# An antibody Fv against a Lentisphaerota Hsp20/alpha crystallin family protein

The starting design was an antibody Fv whose heavy chain (HC) supplied most of the contacts with the target, an Hsp20/alpha crystallin family protein from a Lentisphaerota bacterium. All structures and changes in binding were computed, not measured.

Target: MRFIMTDSANKITSNQSAIENIEIMPPVDILEDNEAFTMHFEVPGSNASSVKLEVENGILSLECASTLRRGKRPVLFKRIFRLSRAVDVNKITAKSADGVLTLVLPKAEHVKPIKIAVS

Starting design: VH: EVQLVESGGGLVQPGGSLRLSCAASGFTFSFSSMSWVRQAPGKGLEWVSVIDADGSTNYADSVKGRFTISRHNSKNTLYLQMNSLRAEDTAVYYCARLEFSDDVWGQGTTVTVSS VL: DIVMTQSPSFLSASVGDRVTITCRASQGISKFAAWYQQKPGKAPKLLIYAANNLQSGVPSRFSGSGSGTEFTLTISSLQPEDFATYYCQQFGINGQYTFGQGTKLEIK

A model of the two together, with the target as the first chain:
């Protein structure tokens, strides 16, 4: 059995896309009041349909496709946070407008003032 | 201009105590989990303690019962109270915000435990 | 505690080499591993987060992979400025942020 090797003989078959995204970590501004934290992500060229937002094991993952491009490469905004136990993850809401993604992260009950009922 | 600036390091005898401080600026301190990480001379990184935004804490086994992490959110300050100090606690102590995608480290403050 | 064990502890390589450093967690940590670079006298610098995400400003020759208990850091073509010590870290799965013991990379 003859085996032939050349300098370029190791062909690698690829089904990869010709153009990969440029991943950018969006800037975030975080505000706090007695009820919630509010996060404002700067994600220009995005809208609600392009946002993928998940929480798993206390980790918030944001992926947001943008109409912006760097050269021919599409921009993907990507950011990952470990959320504090101070956040009620079941009540997180999100709104996208004017290139800003706004998340409202309500505080968990154990970090709010205790309301004492009077009978 | 996110910054963490540690202070309070120094020379202390075995069995002594020392309190480290970390001044935070440029981010919403009250949202963040904050950690202390130390590095003994010529050795690797050792995570020491964390305090979450809800005030809950955790410690490395090597310091449990001797070190206490705390925070003062209105002053944007993290603390590490170190009691019953031992020679093996000699290290540079870093204040850190260890977030997955955007962590911040201070410059470190040196603690030397020696007779 | 979750123990993070790096291999090798010391590595000597030439400019242009492909370098791989491995890290094993004593229990499953999903994708919640990070890699840091530290140069003498400096604070650590985050390279890779969540196993395979390249931090902003880190050269594309750095990459990470793995899930569960086994993770790798790869430098595809070693440069002179890559002389440093590298650490893996488990990231908050059990409320701790344990580091590996480190891998010192020396450039020939």

Numbering is sequential along each chain; antibody residues are marked HC or LC (light chain). In CDR-H1, HC F31 lay against target I30, F37, M39 and L105. CDR-H2 met the target's S84–A86 loop, while CDR-H3 followed its R79–F81 strand. The LC added contacts around target I59, K78 and R82.

## HC F100->M

HC F100->M gave a better predicted binder and became the parent sequence. Methionine kept this CDR-H3 position against target I59 and I80. HC S101 and LC F91 gained backbone hydrogen bonds to target I80 and R82, respectively, while LC Y97 lost its bond to R82. The flexible side chain may have let the loop settle against the strand.

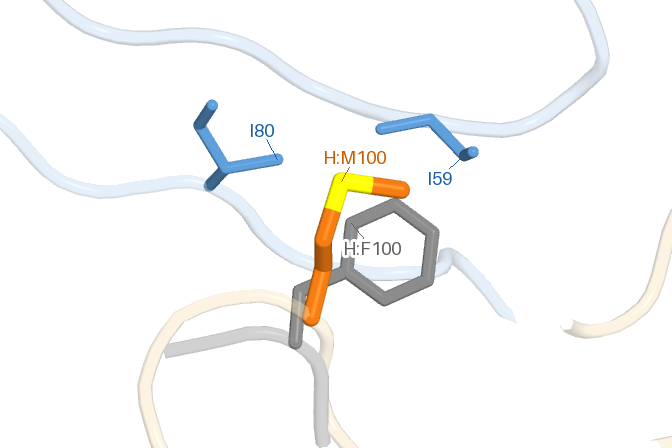
HC F100->M with target I59 and I80, showing the old side chain in gray, the new in orange and the target in blue. Throughout, dashed lines are the polar contacts of just the one model drawn; the text goes by what most predictions agree on, which may be fewer bonds.

## HC D52->Y, HC A53->Y, LC N53->R and LC G92->Q

This candidate was a far poorer predicted binder. HC Y52 gave up aspartate's hydrogen bonds to target S84 and R85, and HC Y53 reached target I30, F37 and M39. LC R53 paired with target E63 but approached the like-charged K78; LC Q92 leaned on target R82. The pose shifted and CDR-H1 lost hydrogen bonds, possibly through crowding by the tyrosines.

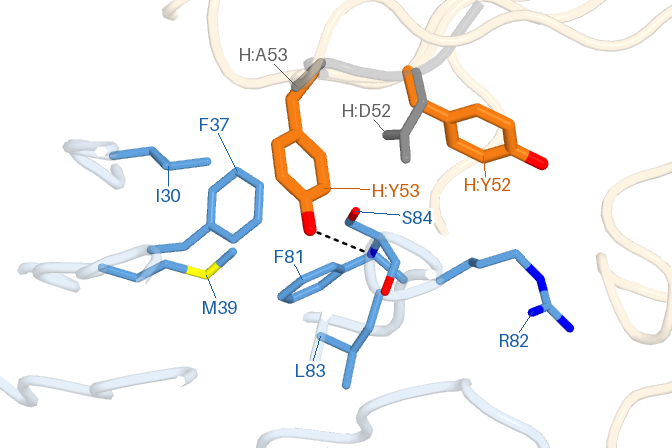
HC A53->Y and D52->Y near target F37, R82 and S84, with the old binder overlaid on the new pose.

## HC F31->I

HC F31->I was expected to reduce affinity sharply. Isoleucine retained target F37 but lost I30, M39 and L105, suggesting that in this parent sequence nothing compensated for the missing ring.

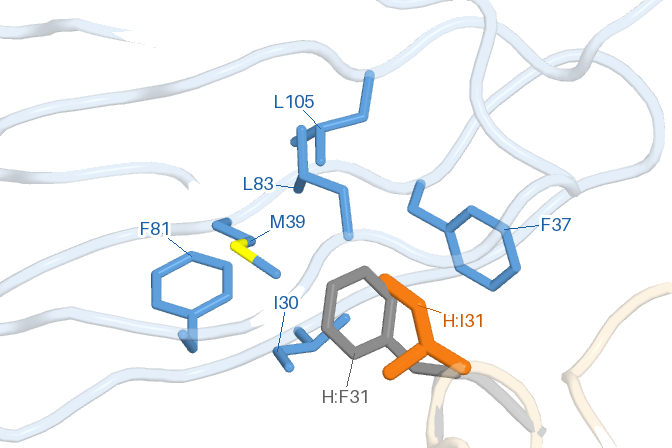
HC F31->I with target I30, F37, M39 and L105.

## HC D52->G, LC N52->Q and LC G92->Y

The modelled interaction got weaker with these mutations. HC G52 lost aspartate's contacts with target S84 and R85, a plausible cause. LC Y92 met target N57 instead of bonding to R82, and LC position 52 stayed out of the interface.

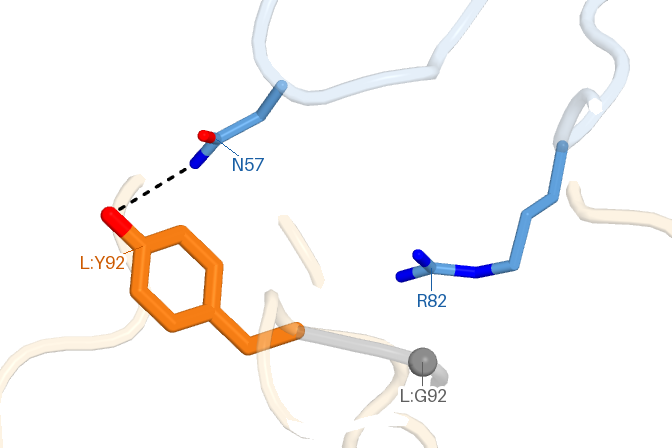
LC G92->Y with target N57 and R82, the old binder overlaid on the new pose.

## HC A53->I

HC A53->I was predicted to be highly damaging. Alanine had only grazed target S84 and A86. Isoleucine reached target F37, but HC T28, F31 and D54 all lost contacts, so its bulk probably displaced its neighbours.

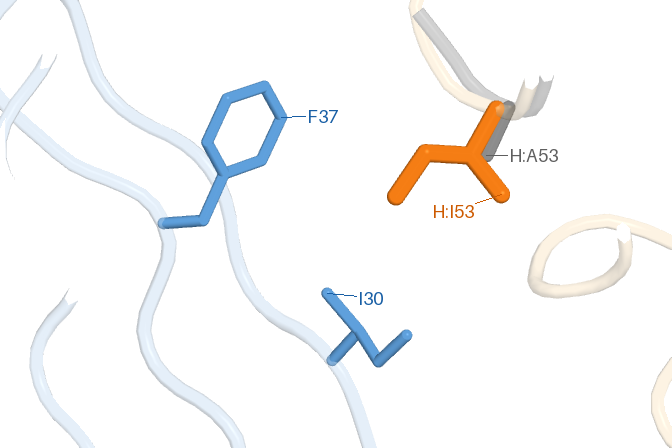
HC A53->I with target I30 and F37, the old binder overlaid on the new pose.

## HC D54->T, HC M100->L, HC S101->N and LC F32->I

Together these were computed to be strongly unfavorable. The original residues had engaged target R85 and H110 (HC D54), I80 (HC M100 and S101) and I59 (HC M100 and LC F32). The candidate could not be placed reliably on the target, so contacts offered no explanation.

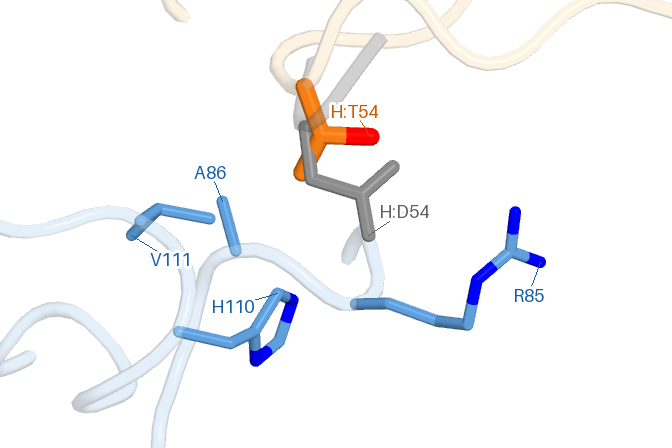
HC D54->T with target R85, A86, H110 and V111.

## HC F31->I, HC S33->I, HC A53->G and HC S101->G

This combination was expected to enhance affinity and became the parent sequence. HC I31, damaging alone, now touched target V87 as well as F37. HC I33 met target R82 and S84, where serine had made no stable contact. HC G53 stayed near target S84, and HC G101 relinquished the bonds to target I80. The glycines may have let the isoleucines seat well, although no single mutation could be credited.

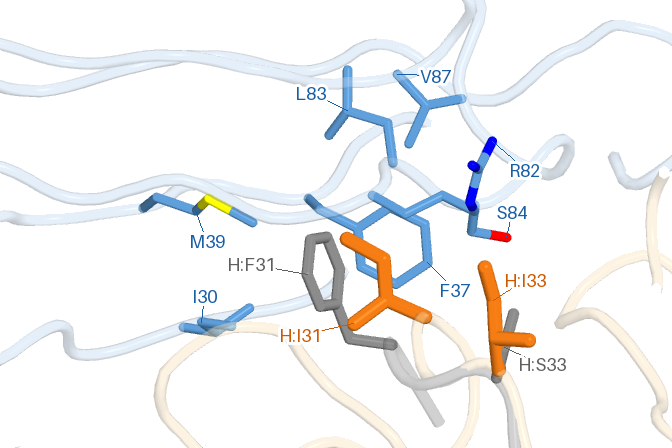
HC F31->I and S33->I with target F37, R82, S84 and V87.

## HC E99->Y, HC D102->W and LC I93->V

The modelled interaction became much weaker. HC Y99 still contacted target F81, but HC W102 lost aspartate's salt bridge to target R79 and found no replacement. LC V93 lost a marginal contact with target R82. The new aromatic rings may have fitted CDR-H3 poorly.

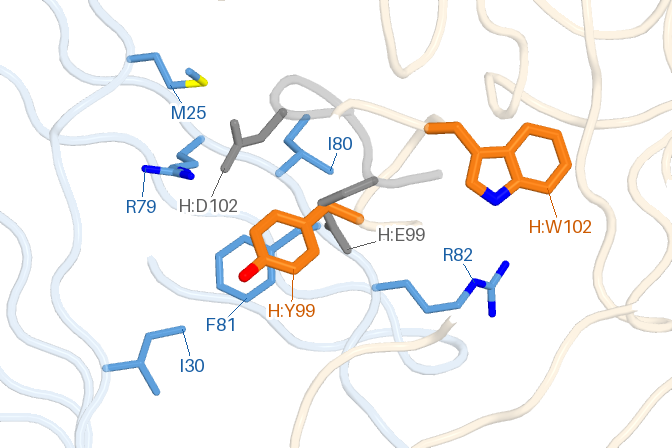
HC E99->Y and D102->W with target R79, I80, F81 and R82.

## HC S30->L, HC D52->Q and HC M100->I

These mutations produced a much poorer predicted binder. HC L30 traded a hydrogen bond to target E32 for nonpolar contacts, HC Q52 kept target R85 but lost S84, and HC I100 exchanged target F81 for R82. The added contacts apparently did not repay those lost.

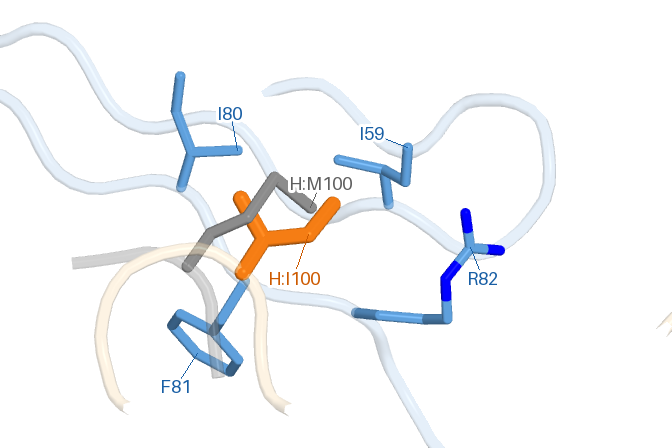
HC M100->I with target I59, I80, F81 and R82.

## HC S30->V, HC S56->E and HC M100->Y

A large drop in affinity was predicted for this candidate. HC E56 turned a hydrogen bond with target R85 into a salt bridge, but HC V30 touched target F37 without bonding to E32, and HC Y100 lost target F81. As in the preceding candidate, HC positions 30 and 100 changed together, so their effects could not be separated.

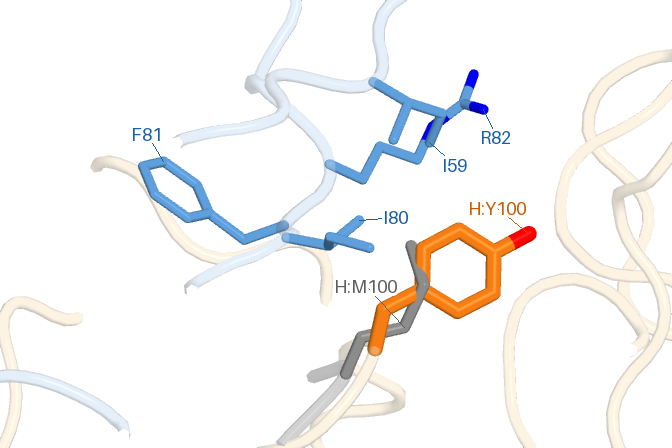
HC M100->Y with target I59, I80, F81 and R82.

## HC T28->V, HC E99->Q and LC F91->Q

These mutations were predicted to be advantageous and were carried into the parent sequence. HC V28 lost threonine's hydrogen bond but stayed against target I30 and F37, a hydrophobic surface suited to valine. HC Q99 kept target F81 and added a hydrogen bond to the R82 backbone, a possible source of the gain. LC Q91 preserved its backbone bond to target R82.

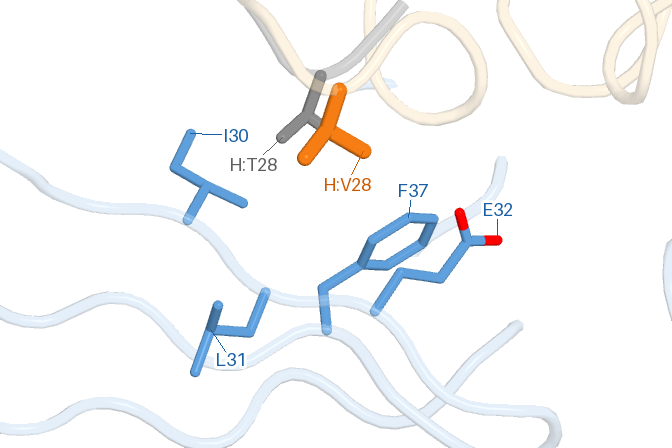
HC T28->V with target I30, L31, E32 and F37.

## HC V28->Y, HC I31->A and HC D52->Y

This set was computed to be severely unfavorable. It replaced the hydrophobic residues against target I30, F37 and V87, along with the aspartate bonded to S84 and R85. No dependable pose emerged, leaving the cause unresolved.

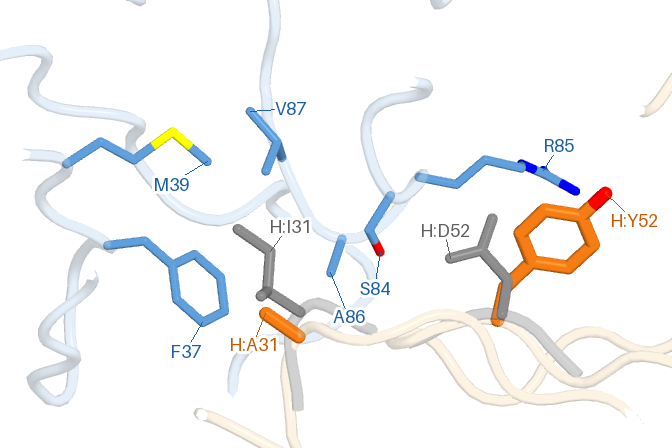
HC D52->Y and I31->A near target F37, S84, R85 and V87, with the candidate overlaid on the earlier design's pose.

## LC Q91->L

LC Q91->L was predicted to be tolerated, without gain, and was not kept. The hydrogen bond to target R82 persisted; it came from the LC backbone, which probably explained why the side chain mattered little.

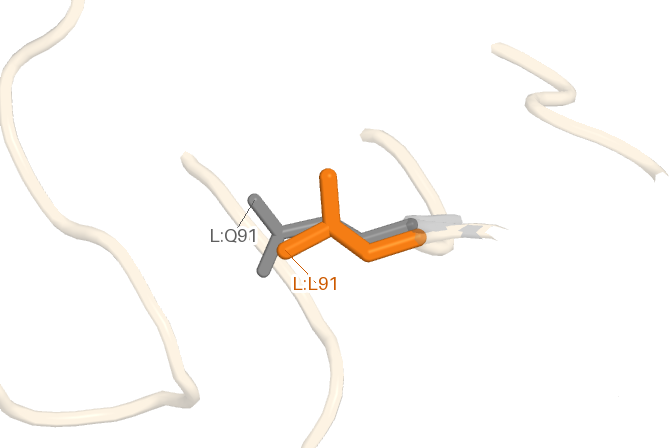
LC Q91->L, with no target residue close enough to be drawn.

## HC D54->N

Predicted affinity hardly moved with HC D54->N, and aspartate was retained. Asparagine still lay against target R85 and H110 without the salt bridge or hydrogen bond, suggesting that the charge was dispensable.

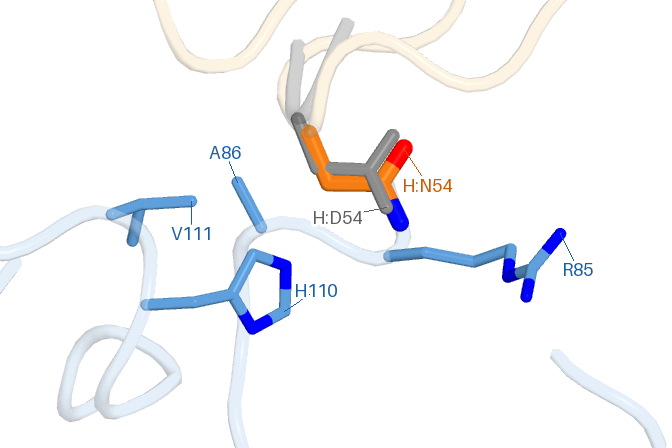
HC D54->N with target R85, A86, H110 and V111.

## HC S56->T

HC S56->T was computed to be neutral and was set aside. Threonine replaced serine's hydrogen bond to target R85 with simple side-chain contact, apparently an even exchange.

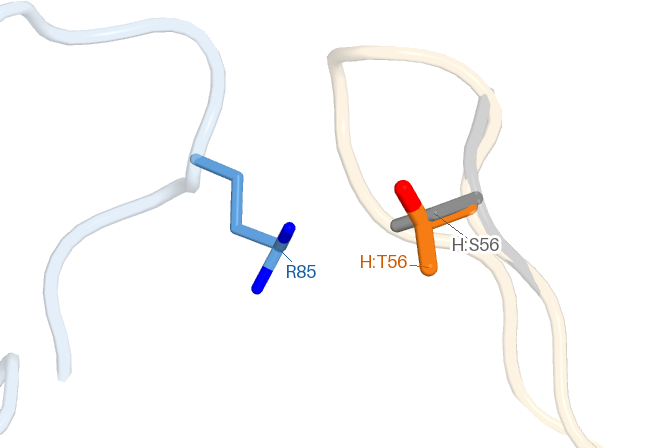
HC S56->T with target R85.

## HC S32->A, HC D102->G and LC S30->K

The modelled interaction remained about as strong, and the parent sequence stood. HC A32 made no stable contact, and LC K30 only brushed target N57. HC G102 lost the salt bridge to target R79, perhaps offset by a new bond from the HC M100 backbone to R79. That loss alone was thus unlikely to explain the earlier tryptophan candidate's decline.

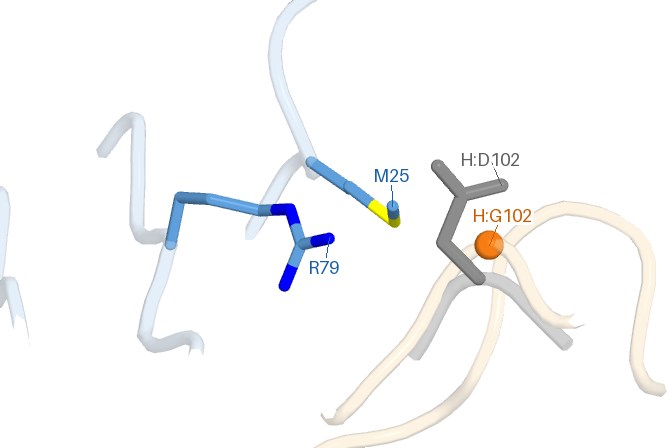
HC D102->G with target M25 and R79.

## LC F32->L

LC F32->L gave a comparable predicted binder and was not adopted. Leucine kept the contact with target I59, which seemed not to require an aromatic ring.

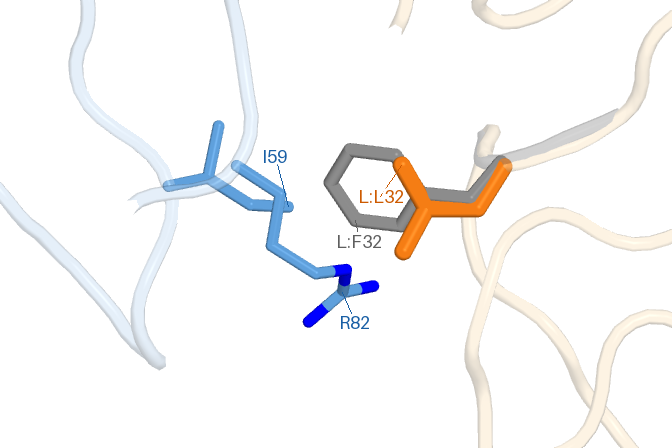
LC F32->L with target I59 and R82.

## The resulting design

The best design carried HC T28->V, F31->I, S33->I, A53->G, E99->Q, F100->M and S101->G, with LC F91->Q. It was a far better predicted binder than the start, and its interface was modelled with confidence.

Final design: VH: EVQLVESGGGLVQPGGSLRLSCAASGFVFSISIMSWVRQAPGKGLEWVSVIDGDGSTNYADSVKGRFTISRHNSKNTLYLQMNSLRAEDTAVYYCARLQMGDDVWGQGTTVTVSS VL: DIVMTQSPSFLSASVGDRVTITCRASQGISKFAAWYQQKPGKAPKLLIYAANNLQSGVPSRFSGSGSGTEFTLTISSLQPEDFATYYCQQQGINGQYTFGQGTKLEIK

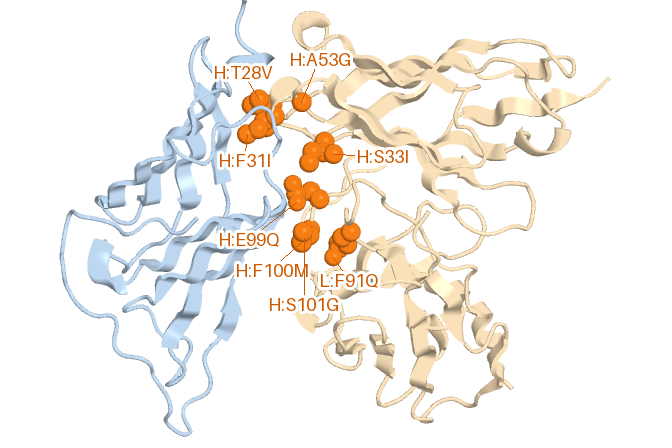
The final complex, with the target in pale blue, the binder in pale orange and side chains differing from the start as orange spheres.

## What the predictions favored

The predictions favored hydrophobic cover of target I30, F37 and V87 by HC V28 and I31, although I31 helped form a better candidate only alongside HC I33, G53 and G101. Target I80 and F81 suited flexible HC M100, the R82 backbone accepted a hydrogen bond from HC Q99, and I59 took either phenylalanine or leucine at LC 32.

Short polar side chains were favored at HC S30, facing target E32, and HC D52, bonding to target S84 and R85. Every candidate replacing either fared worse, though always with other mutations present. The salt bridges from HC D54 and D102 appeared dispensable, and HC 56 and LC 91 tolerated modest changes.

The predictions argued against bulk at HC 53, against shrinking HC F31 alone and, less directly, against large aromatic residues at HC 52, 99, 100 and 102.